# Fitting a nanobody to an acylglycerol kinase family protein

The surface covered by this nanobody ran from a helix bearing arginine, asparagine and methionine across a hydrophobic patch to the edge of a strand. It belonged to the target, an acylglycerol kinase family protein from *Jeotgalibaca porci*. All structures and binding effects here were computed from models, not measured.

Target sequence: MLKCFVIINPSSGKIRYKEYLPELTNVLKQKFSEIELVYTEKKGDGIHYGLTTDADTVIVVGGDGTIREVVNGLMQQERVPKLGVIPAGTVNDLARALNIPLHPFKAIAVLKKDTVKYIDVG

Starting nanobody: QVQLQESGGGLVQPGGSLRLSCAASGSIGVIFVWGWYRQTPGNQRELVATIFSGGSTDYADSLKGRFTISRENAENTVYLQMNSLKPEDTAIYYCKYLQLRLFGHGDAYWGQGTQVTVSS

Backbone model:
């Protein structure tokens, strides 16, 4: 049973998350049997969610600050889940470095195709 | 594969300074996070500082201002500058390297640790 944890900064970005969340959710339901969505409300929430998640895959919807917080939380765990990013910040330096399209719908399209390219069961 | 070698630990008096180094060999990815951790006997490792490939840094709140993480690009080396050391800073300090991968498992590597002892 594959679990996905989606961490959303609702205050981020030029395109509001509500415009693309239905498409993101639809894609994730095709890949995961369990999906949990949480929203950041204050500085440090990303660290908390990254530290406490037990999911197999973590999707961060946000800008560089949110992604950095989540990764810092994950760094404090012994295990390292799969990490996905839907860029929703102004600069999106981490998404650029990961070669993720900076438009949320295009980033979701990459996520949709991932299982075809990376059938790696470990 | 990445291998990490820490150095710079030792015995120092309270109020003193030490600079830890962590040198990486092997294939270093483009997107990564380096971290320094410390561990006392009977406790879990605690995060001291992180630095991202883009240069952003973060610190444990209690250590901010006394410790500085930095990176030397040409040498694939990260440093931890520790100033105003206190006896409670006595611990084994570990370097961690995390290679970030889109939709894949990240690769995490640990050093063997270097002992820091702060004692008169």
């Amino acid at each position: 049973m594959l679990k996905c944890f989606v961490i959303i900064n609702p205050s981020s970005g030029k395109i509001r998350y509500k415009e693309y969340l239905p498409e993101l959710t639809n894609v994730l339901k095709q890949k995961f049997s369990e999906i949990e969505l949480v929203y950041t409300e204050k500085k440090g929430d990303g660290i908390h969610y990254g530290l406490t998640t037990d999911a197999d895959t973590v999707i961060v919807v946000g800008g560089d600050g949110t992604i950095r917080e989540v990764v810092n939380g994950l760094m404090q765990q012994e295990r390292v889940p799969k990490l996905g990013v839907i860029p929703a910040g102004t600069v999106n330096d981490l998404a650029r470095a990961l070669n993720i399209p900076l438009h949320p719908f295009k980033a979701i399209a990459v996520l949709k195709k991932d299982t075809v390219k990376y059938i790696d069961v470990g | 594969q990445v291998q990490l070698q820490e150095s710079g630990g030792g015995l120092v008096q309270p109020g003193g300074s030490l600079r830890l180094s962590c040198a990486a060999s092997g294939s270093i990815g483009v997107i990564f996070v380096w971290g320094w951790y410390r561990q006392t006997p009977g406790n879990q490792r605690e995060l001291v500082a992180t630095i991202f490939s883009g240069g952003s840094t973060d610190y444990a709140d209690s250590l901010k201002g006394r410790f500085t993480i930095s990176r030397e690009n040409a040498e694939n080396t990260v440093y931890l500058q520790m100033n105003s050391l206190k006896p409670e800073d006595t611990a084994i300090y570990y370097c961690k390297y995390l290679q970030l991968r889109l939709f894949g498992h990240g690769d995490a590597y640990w050093g063997q640790g270097t002992q820091v002892t702060v004692s008169s």

Residues are numbered sequentially along each chain, without an antibody numbering scheme. Each candidate was built from and compared with the current lead, initially the starting nanobody.

## Candidate 1

The nanobody's second binding loop, CDR2, received threonine in place of Phe52 and proline in place of Asp58. Phe52 had rested against target Arg68, Val71 and Asn72, while Asp58 had formed a salt bridge with Arg68 and a hydrogen bond with Asn72.

The pair was predicted to diminish binding sharply. No reliable pose emerged, perhaps because the ring was lost or proline strained the backbone.

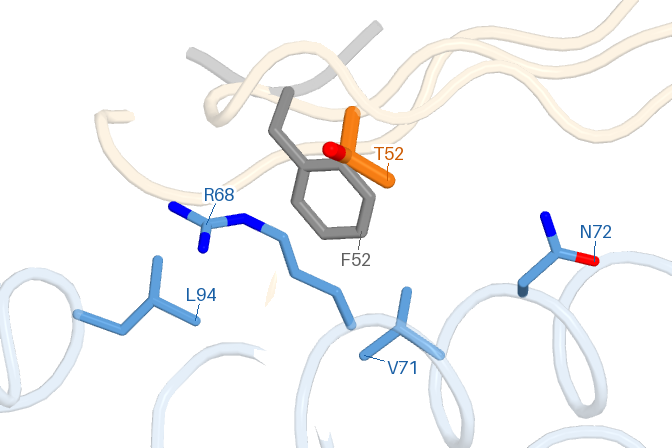
Threonine (orange) in place of Phe52 (gray), with target Arg68, Val71 and Asn72 (blue). Throughout, dashed lines are the polar contacts of just the one model drawn; only those that persist from model to model count as bonds in the text.

## Candidate 2

Serine went in place of both Asp58, the partner of target Arg68 and Asn72, and Ala108, which had grazed target Val80.

The result was predicted to be neutral, and the current lead stayed. The salt bridge vanished, but the nanobody shifted and its Phe32 and Phe52 reached target Leu94, possibly compensating.

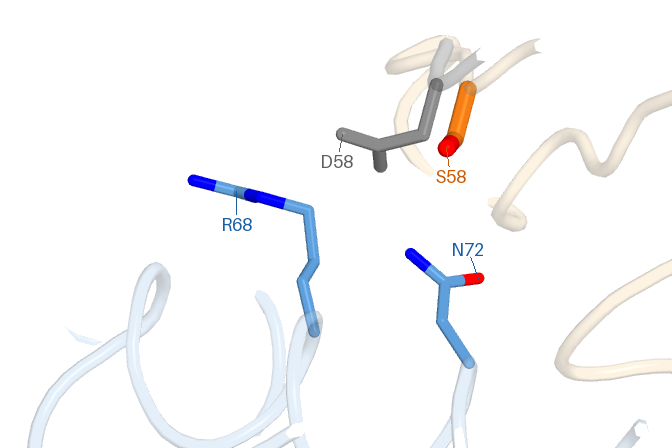
Serine in place of Asp58, with target Arg68 and Asn72.

## Candidate 3

This candidate had tryptophan in place of Val33 in CDR1 and aspartate in place of Phe103 in CDR3. Val33 had touched target Met75. Phe103 had met target Gly84, Leu111 and Asp114, sharing a backbone hydrogen bond with Leu83.

The combination was computed to be highly unfavorable and gave no dependable pose. Crowding by tryptophan and burial of a charge were both plausible causes.

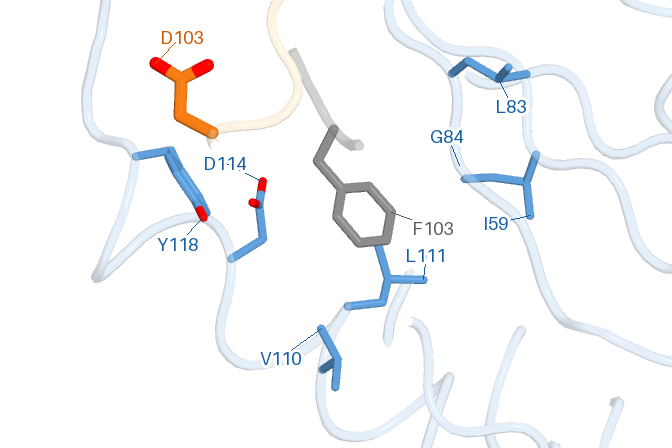
Aspartate in place of Phe103, overlaid on the earlier pose, with target Leu83, Gly84 and Leu111.

## Candidate 4

Alanine went in place of Ile31, which had lain against target Ala97 and Leu98, and phenylalanine in place of Leu102, which had touched target Ile100.

Together they were predicted to boost binding greatly, and this became the current lead. Ala31 kept both contacts, Phe102 added target Val110, and nanobody Gly104 gained a backbone hydrogen bond to target Leu83. The ring may have seated CDR3 better, though alanine's share was unknown.

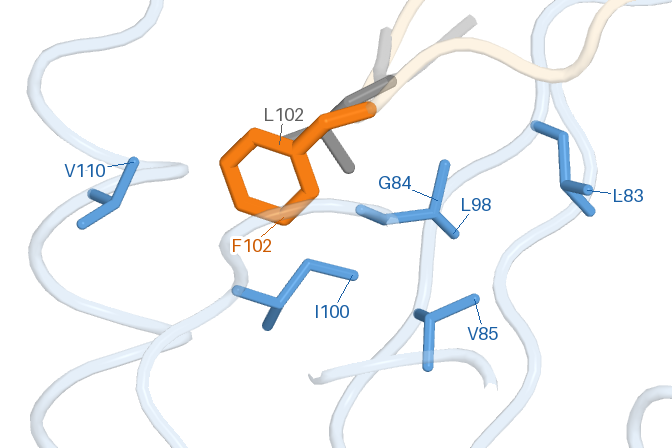
Phenylalanine in place of Leu102, with target Ile100 and Val110.

## Candidate 5

The substitutions were leucine in place of Val33, phenylalanine in place of Gly35 and tryptophan in place of Thr50. Val33 and, faintly, Gly35 had touched target Met75, while Thr50 had hydrogen-bonded to target Asn72.

The set was predicted to be severely deleterious. The nanobody could not be placed with confidence, suggesting too much bulk against the helix.

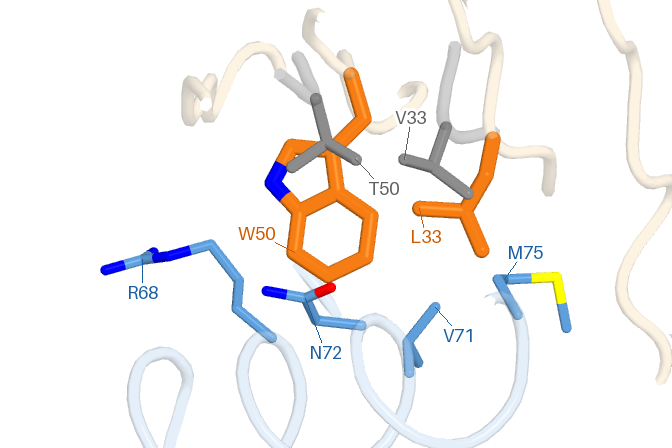
Tryptophan in place of Thr50 and leucine in place of Val33, with target Asn72 and Met75.

## Candidate 6

Leucine went in place of both Phe102, which had contacted target Ile100 and Val110, and Phe103, which had contacted target Ile59, Gly84 and Leu111.

The change was predicted to be harmless but was not adopted. Leu102 held target Ile100, and Leu103 kept target Leu111 and the backbone bond to Leu83, so smaller hydrophobic residues apparently sufficed.

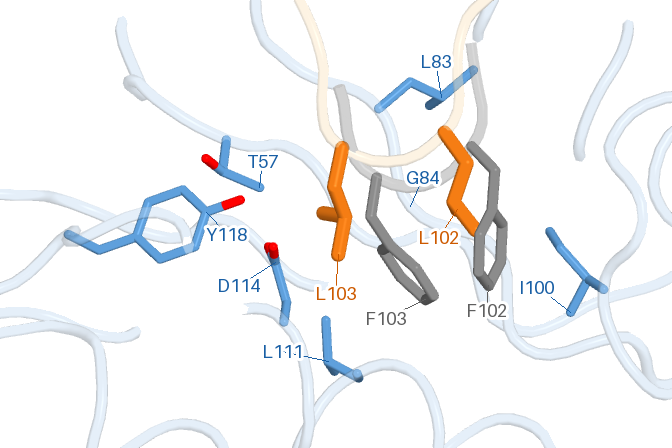
Leucine in place of Phe102 and Phe103, with target Leu83, Ile100 and Leu111.

## Candidate 7

Threonine went in place of Gly54, which had no stable contact, and leucine again in place of Phe103, beside target Ile59, Gly84 and Leu111.

This was predicted to be beneficial, and both entered the current lead. Thr54 reached target Asp93 and Leu94, while Leu103 behaved as in candidate 6. The added CDR2 contact was the likelier source of the gain, though it was not tested alone.

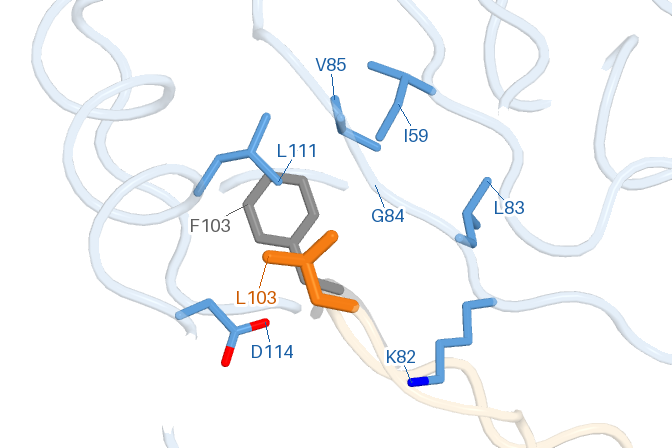
Leucine in place of Phe103, with target Leu83, Leu111 and Asp114.

## Candidate 8

Serine in place of Asp58 came with lysine in place of Gly106. Asp58 had bonded to target Arg68 and Asn72, and Gly106 had skimmed target Val80.

The pair was predicted to be neutral and was set aside. Lys106 settled against target Val80, but nanobody His105 lost its hold on target Val80, Pro81 and Lys82, perhaps an even trade. The salt bridge again seemed dispensable.

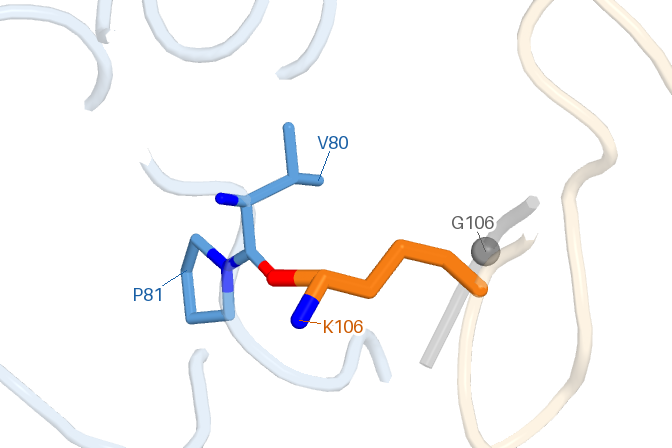
Lysine in place of Gly106, with target Val80 and Pro81.

## Candidate 9

Tryptophan went in place of Ala31, next to target Ala97 and Leu98, and serine in place of Asp58, the partner of target Arg68 and Asn72.

The result was predicted to be very harmful. Trp31 left target Ala97 and reached Leu83 and Leu94. Since Ser58 had appeared in two neutral candidates, the bulky ring was the more probable cause.

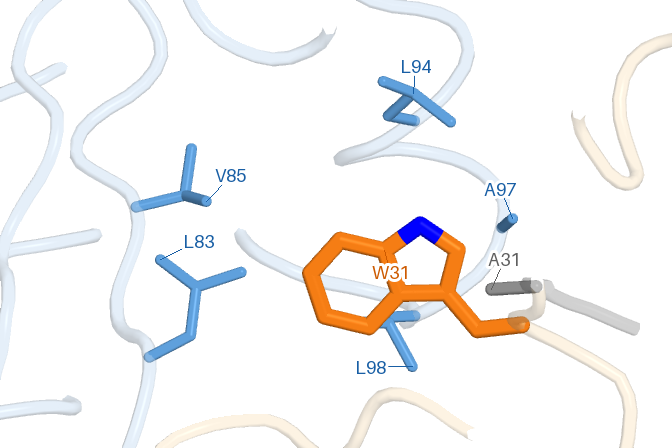
Tryptophan in place of Ala31, with target Leu94, Ala97 and Leu98.

## Candidate 10

CDR2 received glutamine in place of Phe52, which had covered target Arg68, Val71 and Asn72, and isoleucine in place of Thr54, which had touched target Asp93 and Leu94.

This was computed to be unfavorable. Ile54 kept the same neighbors, while Gln52 hydrogen-bonded to target Asn72 and the Arg68 backbone but lost Val71. Polar bonds may have been a poor exchange for aromatic packing.

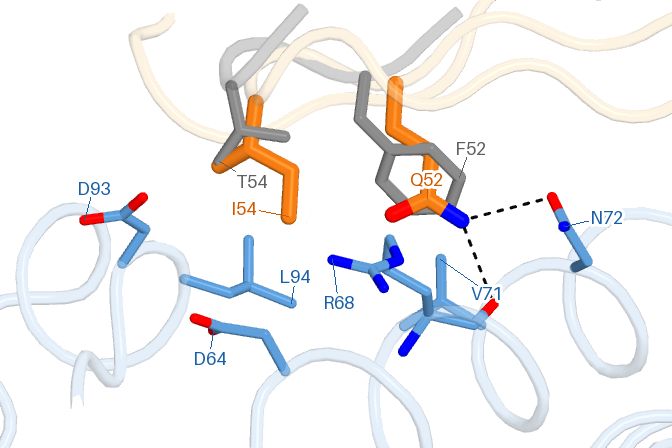
Glutamine in place of Phe52 and isoleucine in place of Thr54, with target Arg68, Asn72 and Asp93.

## Candidate 11

Glutamate went in place of both Asp58 and Gly104, and isoleucine in place of Phe102. Asp58 had engaged target Arg68 and Asn72, Gly104 had brushed target Pro81 through Leu83, and Phe102 had met target Gly84, Ile100 and Val110.

The trio was predicted to diminish binding. Glu58 kept only the salt bridge, Ile102 touched target Leu98 and Ile100, and Glu104 made only glancing contacts. Any of them could have contributed.

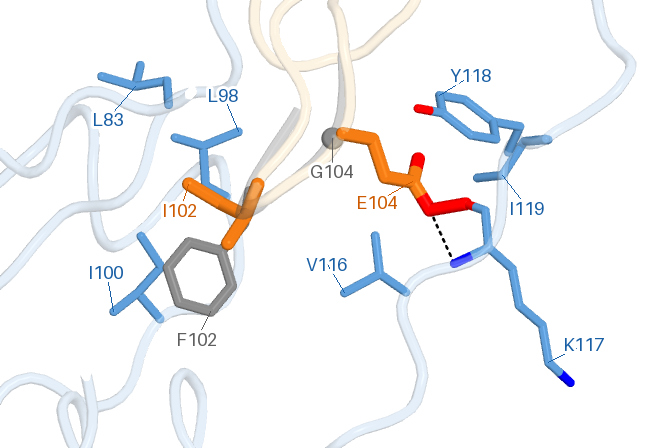
Isoleucine in place of Phe102 and glutamate in place of Gly104, with target Leu83, Ile100 and Lys117.

## Candidate 12

This candidate had isoleucine in place of Trp34, alanine in place of Gly104 and glutamine in place of Gly106. The old residues had only grazed the target, at Met75, Pro81 through Leu83, and Val80, respectively.

The set was predicted to be helpful and became the current lead. Gln106 leaned on target Val80, Ile34 and Ala104 made little or no contact, and nanobody His105 lost its hydrogen bond. These contacts did not clearly explain the gain.

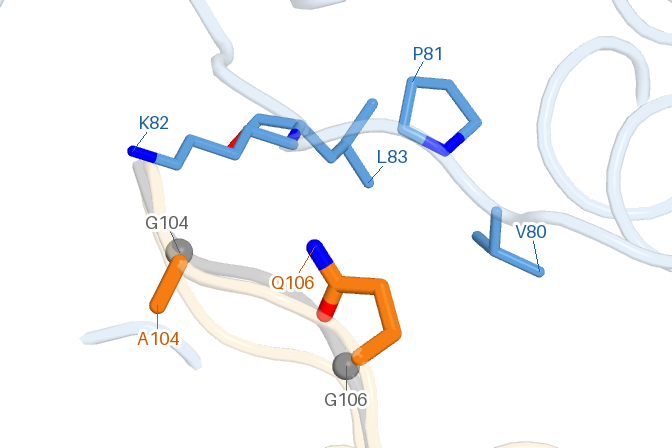
Glutamine in place of Gly106 and alanine in place of Gly104, with target Val80, Lys82 and Leu83.

## Candidate 13

Aspartate went in place of Thr54, which had lain on target Asp93 and Leu94, and leucine in place of Phe102, which had touched target Gly84 and Ile100.

The pair was predicted to be deleterious. Leu102 kept both contacts. Asp54 took over the salt bridge to target Arg68 from nanobody Asp58, but sat near target Asp64 and Asp93, making charge repulsion a likely cost.

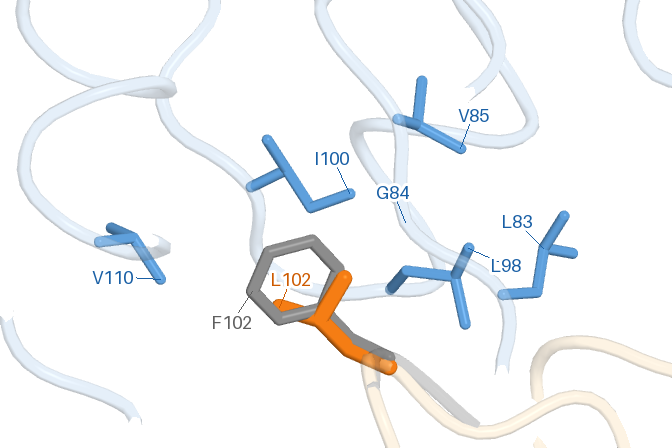
Leucine in place of Phe102, with target Gly84 and Ile100.

## Candidate 14

The substitutions were lysine in place of Thr50, tryptophan in place of Phe52 and tyrosine in place of Phe102. Thr50 had bonded to target Asn72, Phe52 had covered target Arg68, Val71, Asn72 and Leu94, and Phe102 had met target Gly84 and Ile100.

This was computed to be strongly unfavorable. Most local contacts survived, but nanobody framework residues Tyr37 and Leu47 lost target Met75 and Gln76. A bulkier CDR2 may have pried the framework away.

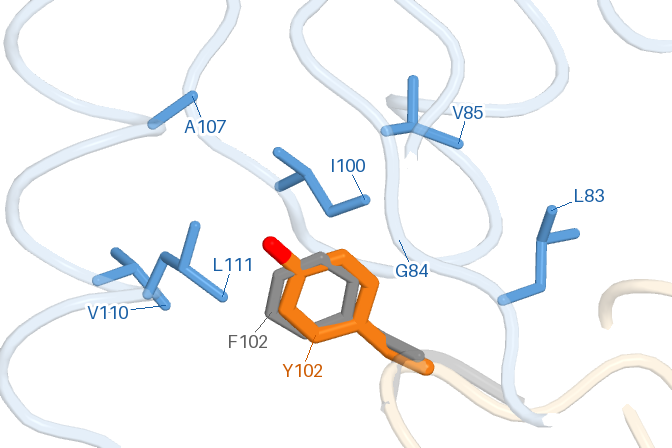
Tyrosine in place of Phe102, with target Gly84, Ile100 and Val110.

## Candidate 15

Leucine went in place of Phe52, which had spanned target Arg68, Val71, Asn72 and Leu94, and isoleucine in place of Ala104, which had skimmed target Lys82 and Leu83.

The pair was predicted to diminish binding greatly. Leu52 retained only target Arg68, while Ile104 stayed peripheral, pointing tentatively to the missing ring.

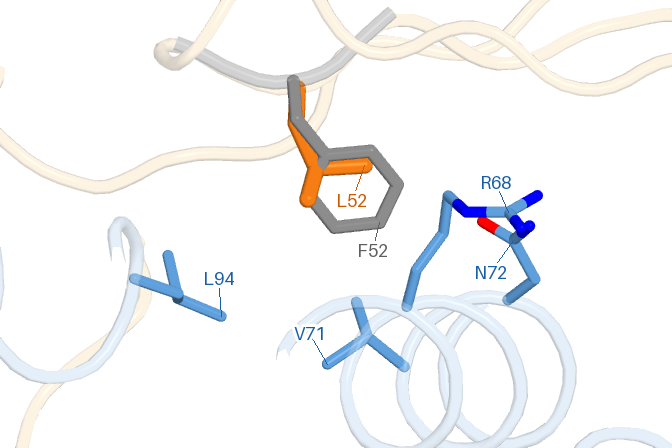
Leucine in place of Phe52, with target Arg68, Val71, Asn72 and Leu94.

## Candidate 16

Methionine went in place of both Ala31, beside target Ala97 and Leu98, and Phe102, beside target Gly84 and Ile100.

The change was predicted to be harmful. Those contacts persisted and Met102 added target Val85 and Leu98, but nanobody Val30, Phe52 and Thr54 all lost some packing. The longer chains may have nudged the loops out of position.

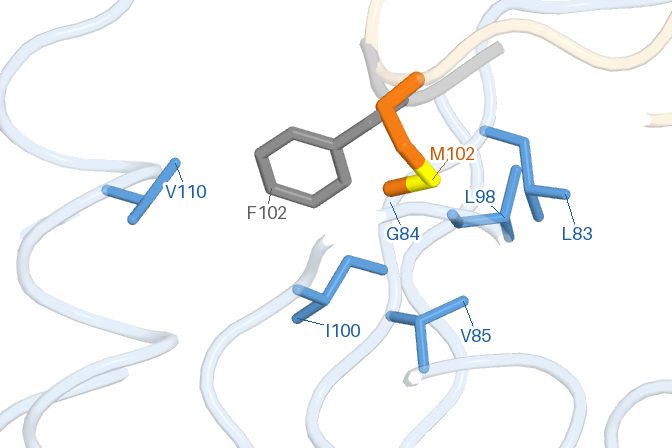
Methionine in place of Phe102, with target Val85, Leu98 and Ile100.

## Candidate 17

Threonine went in place of Asp58, the partner of target Arg68 and Asn72, and phenylalanine in place of both Leu100 and Ala104. Leu100 had brushed target Val71 and Leu98, and Ala104 target Lys82 and Leu83.

The set was predicted to be highly deleterious. Both rings packed extensively, but the salt bridge disappeared, nanobody Ala31 lost target Ala97, and nanobody Phe52 lost target Asn72 and Leu94. The added bulk may have disturbed the fit elsewhere.

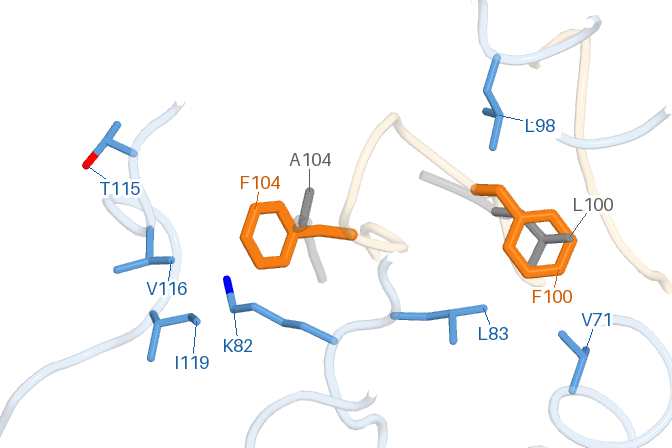
Phenylalanine in place of Leu100 and Ala104, with target Val71, Lys82, Leu83 and Leu98.

## What this target wants from a binder

Candidate 12 was the best design, predicted to bind far better than the start. It carried the new residues Ala31, Ile34, Thr54, Phe102, Leu103, Ala104 and Gln106.

Final nanobody: QVQLQESGGGLVQPGGSLRLSCAASGSIGVAFVIGWYRQTPGNQRELVATIFSTGSTDYADSLKGRFTISRENAENTVYLQMNSLKPEDTAIYYCKYLQLRFLAHQDAYWGQGTQVTVSS

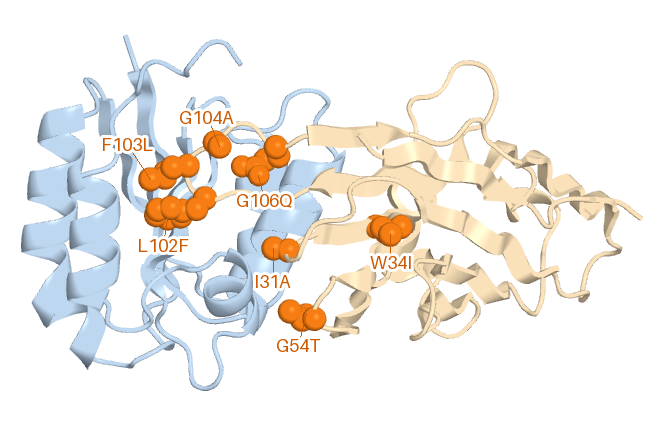
The final complex, with the target pale blue, the nanobody pale orange and substituted side chains as orange spheres.

Along the target helix from Arg68 to Gln76, the predictions favored keeping nanobody Phe52, with compact Val33 and Thr50 nearby and framework Tyr37 and Leu47 in contact. The Asp58 salt bridge appeared optional. They also favored a small residue at nanobody position 31, against target Ala97 and Leu98, and uncharged threonine at position 54, beside target Asp93.

In CDR3, the predictions favored phenylalanine or leucine at positions 102 and 103, facing target Ile100 and Leu111, with a backbone hydrogen bond to target Leu83. Nanobody Ala104 and Gln106 suited the rim.

They disfavored designs that replaced Phe52, put negative charge at nanobody positions 54 or 103, or added bulk at 31, 33, 50 or 100. Because substitutions always came in groups, each of these preferences remains an inference.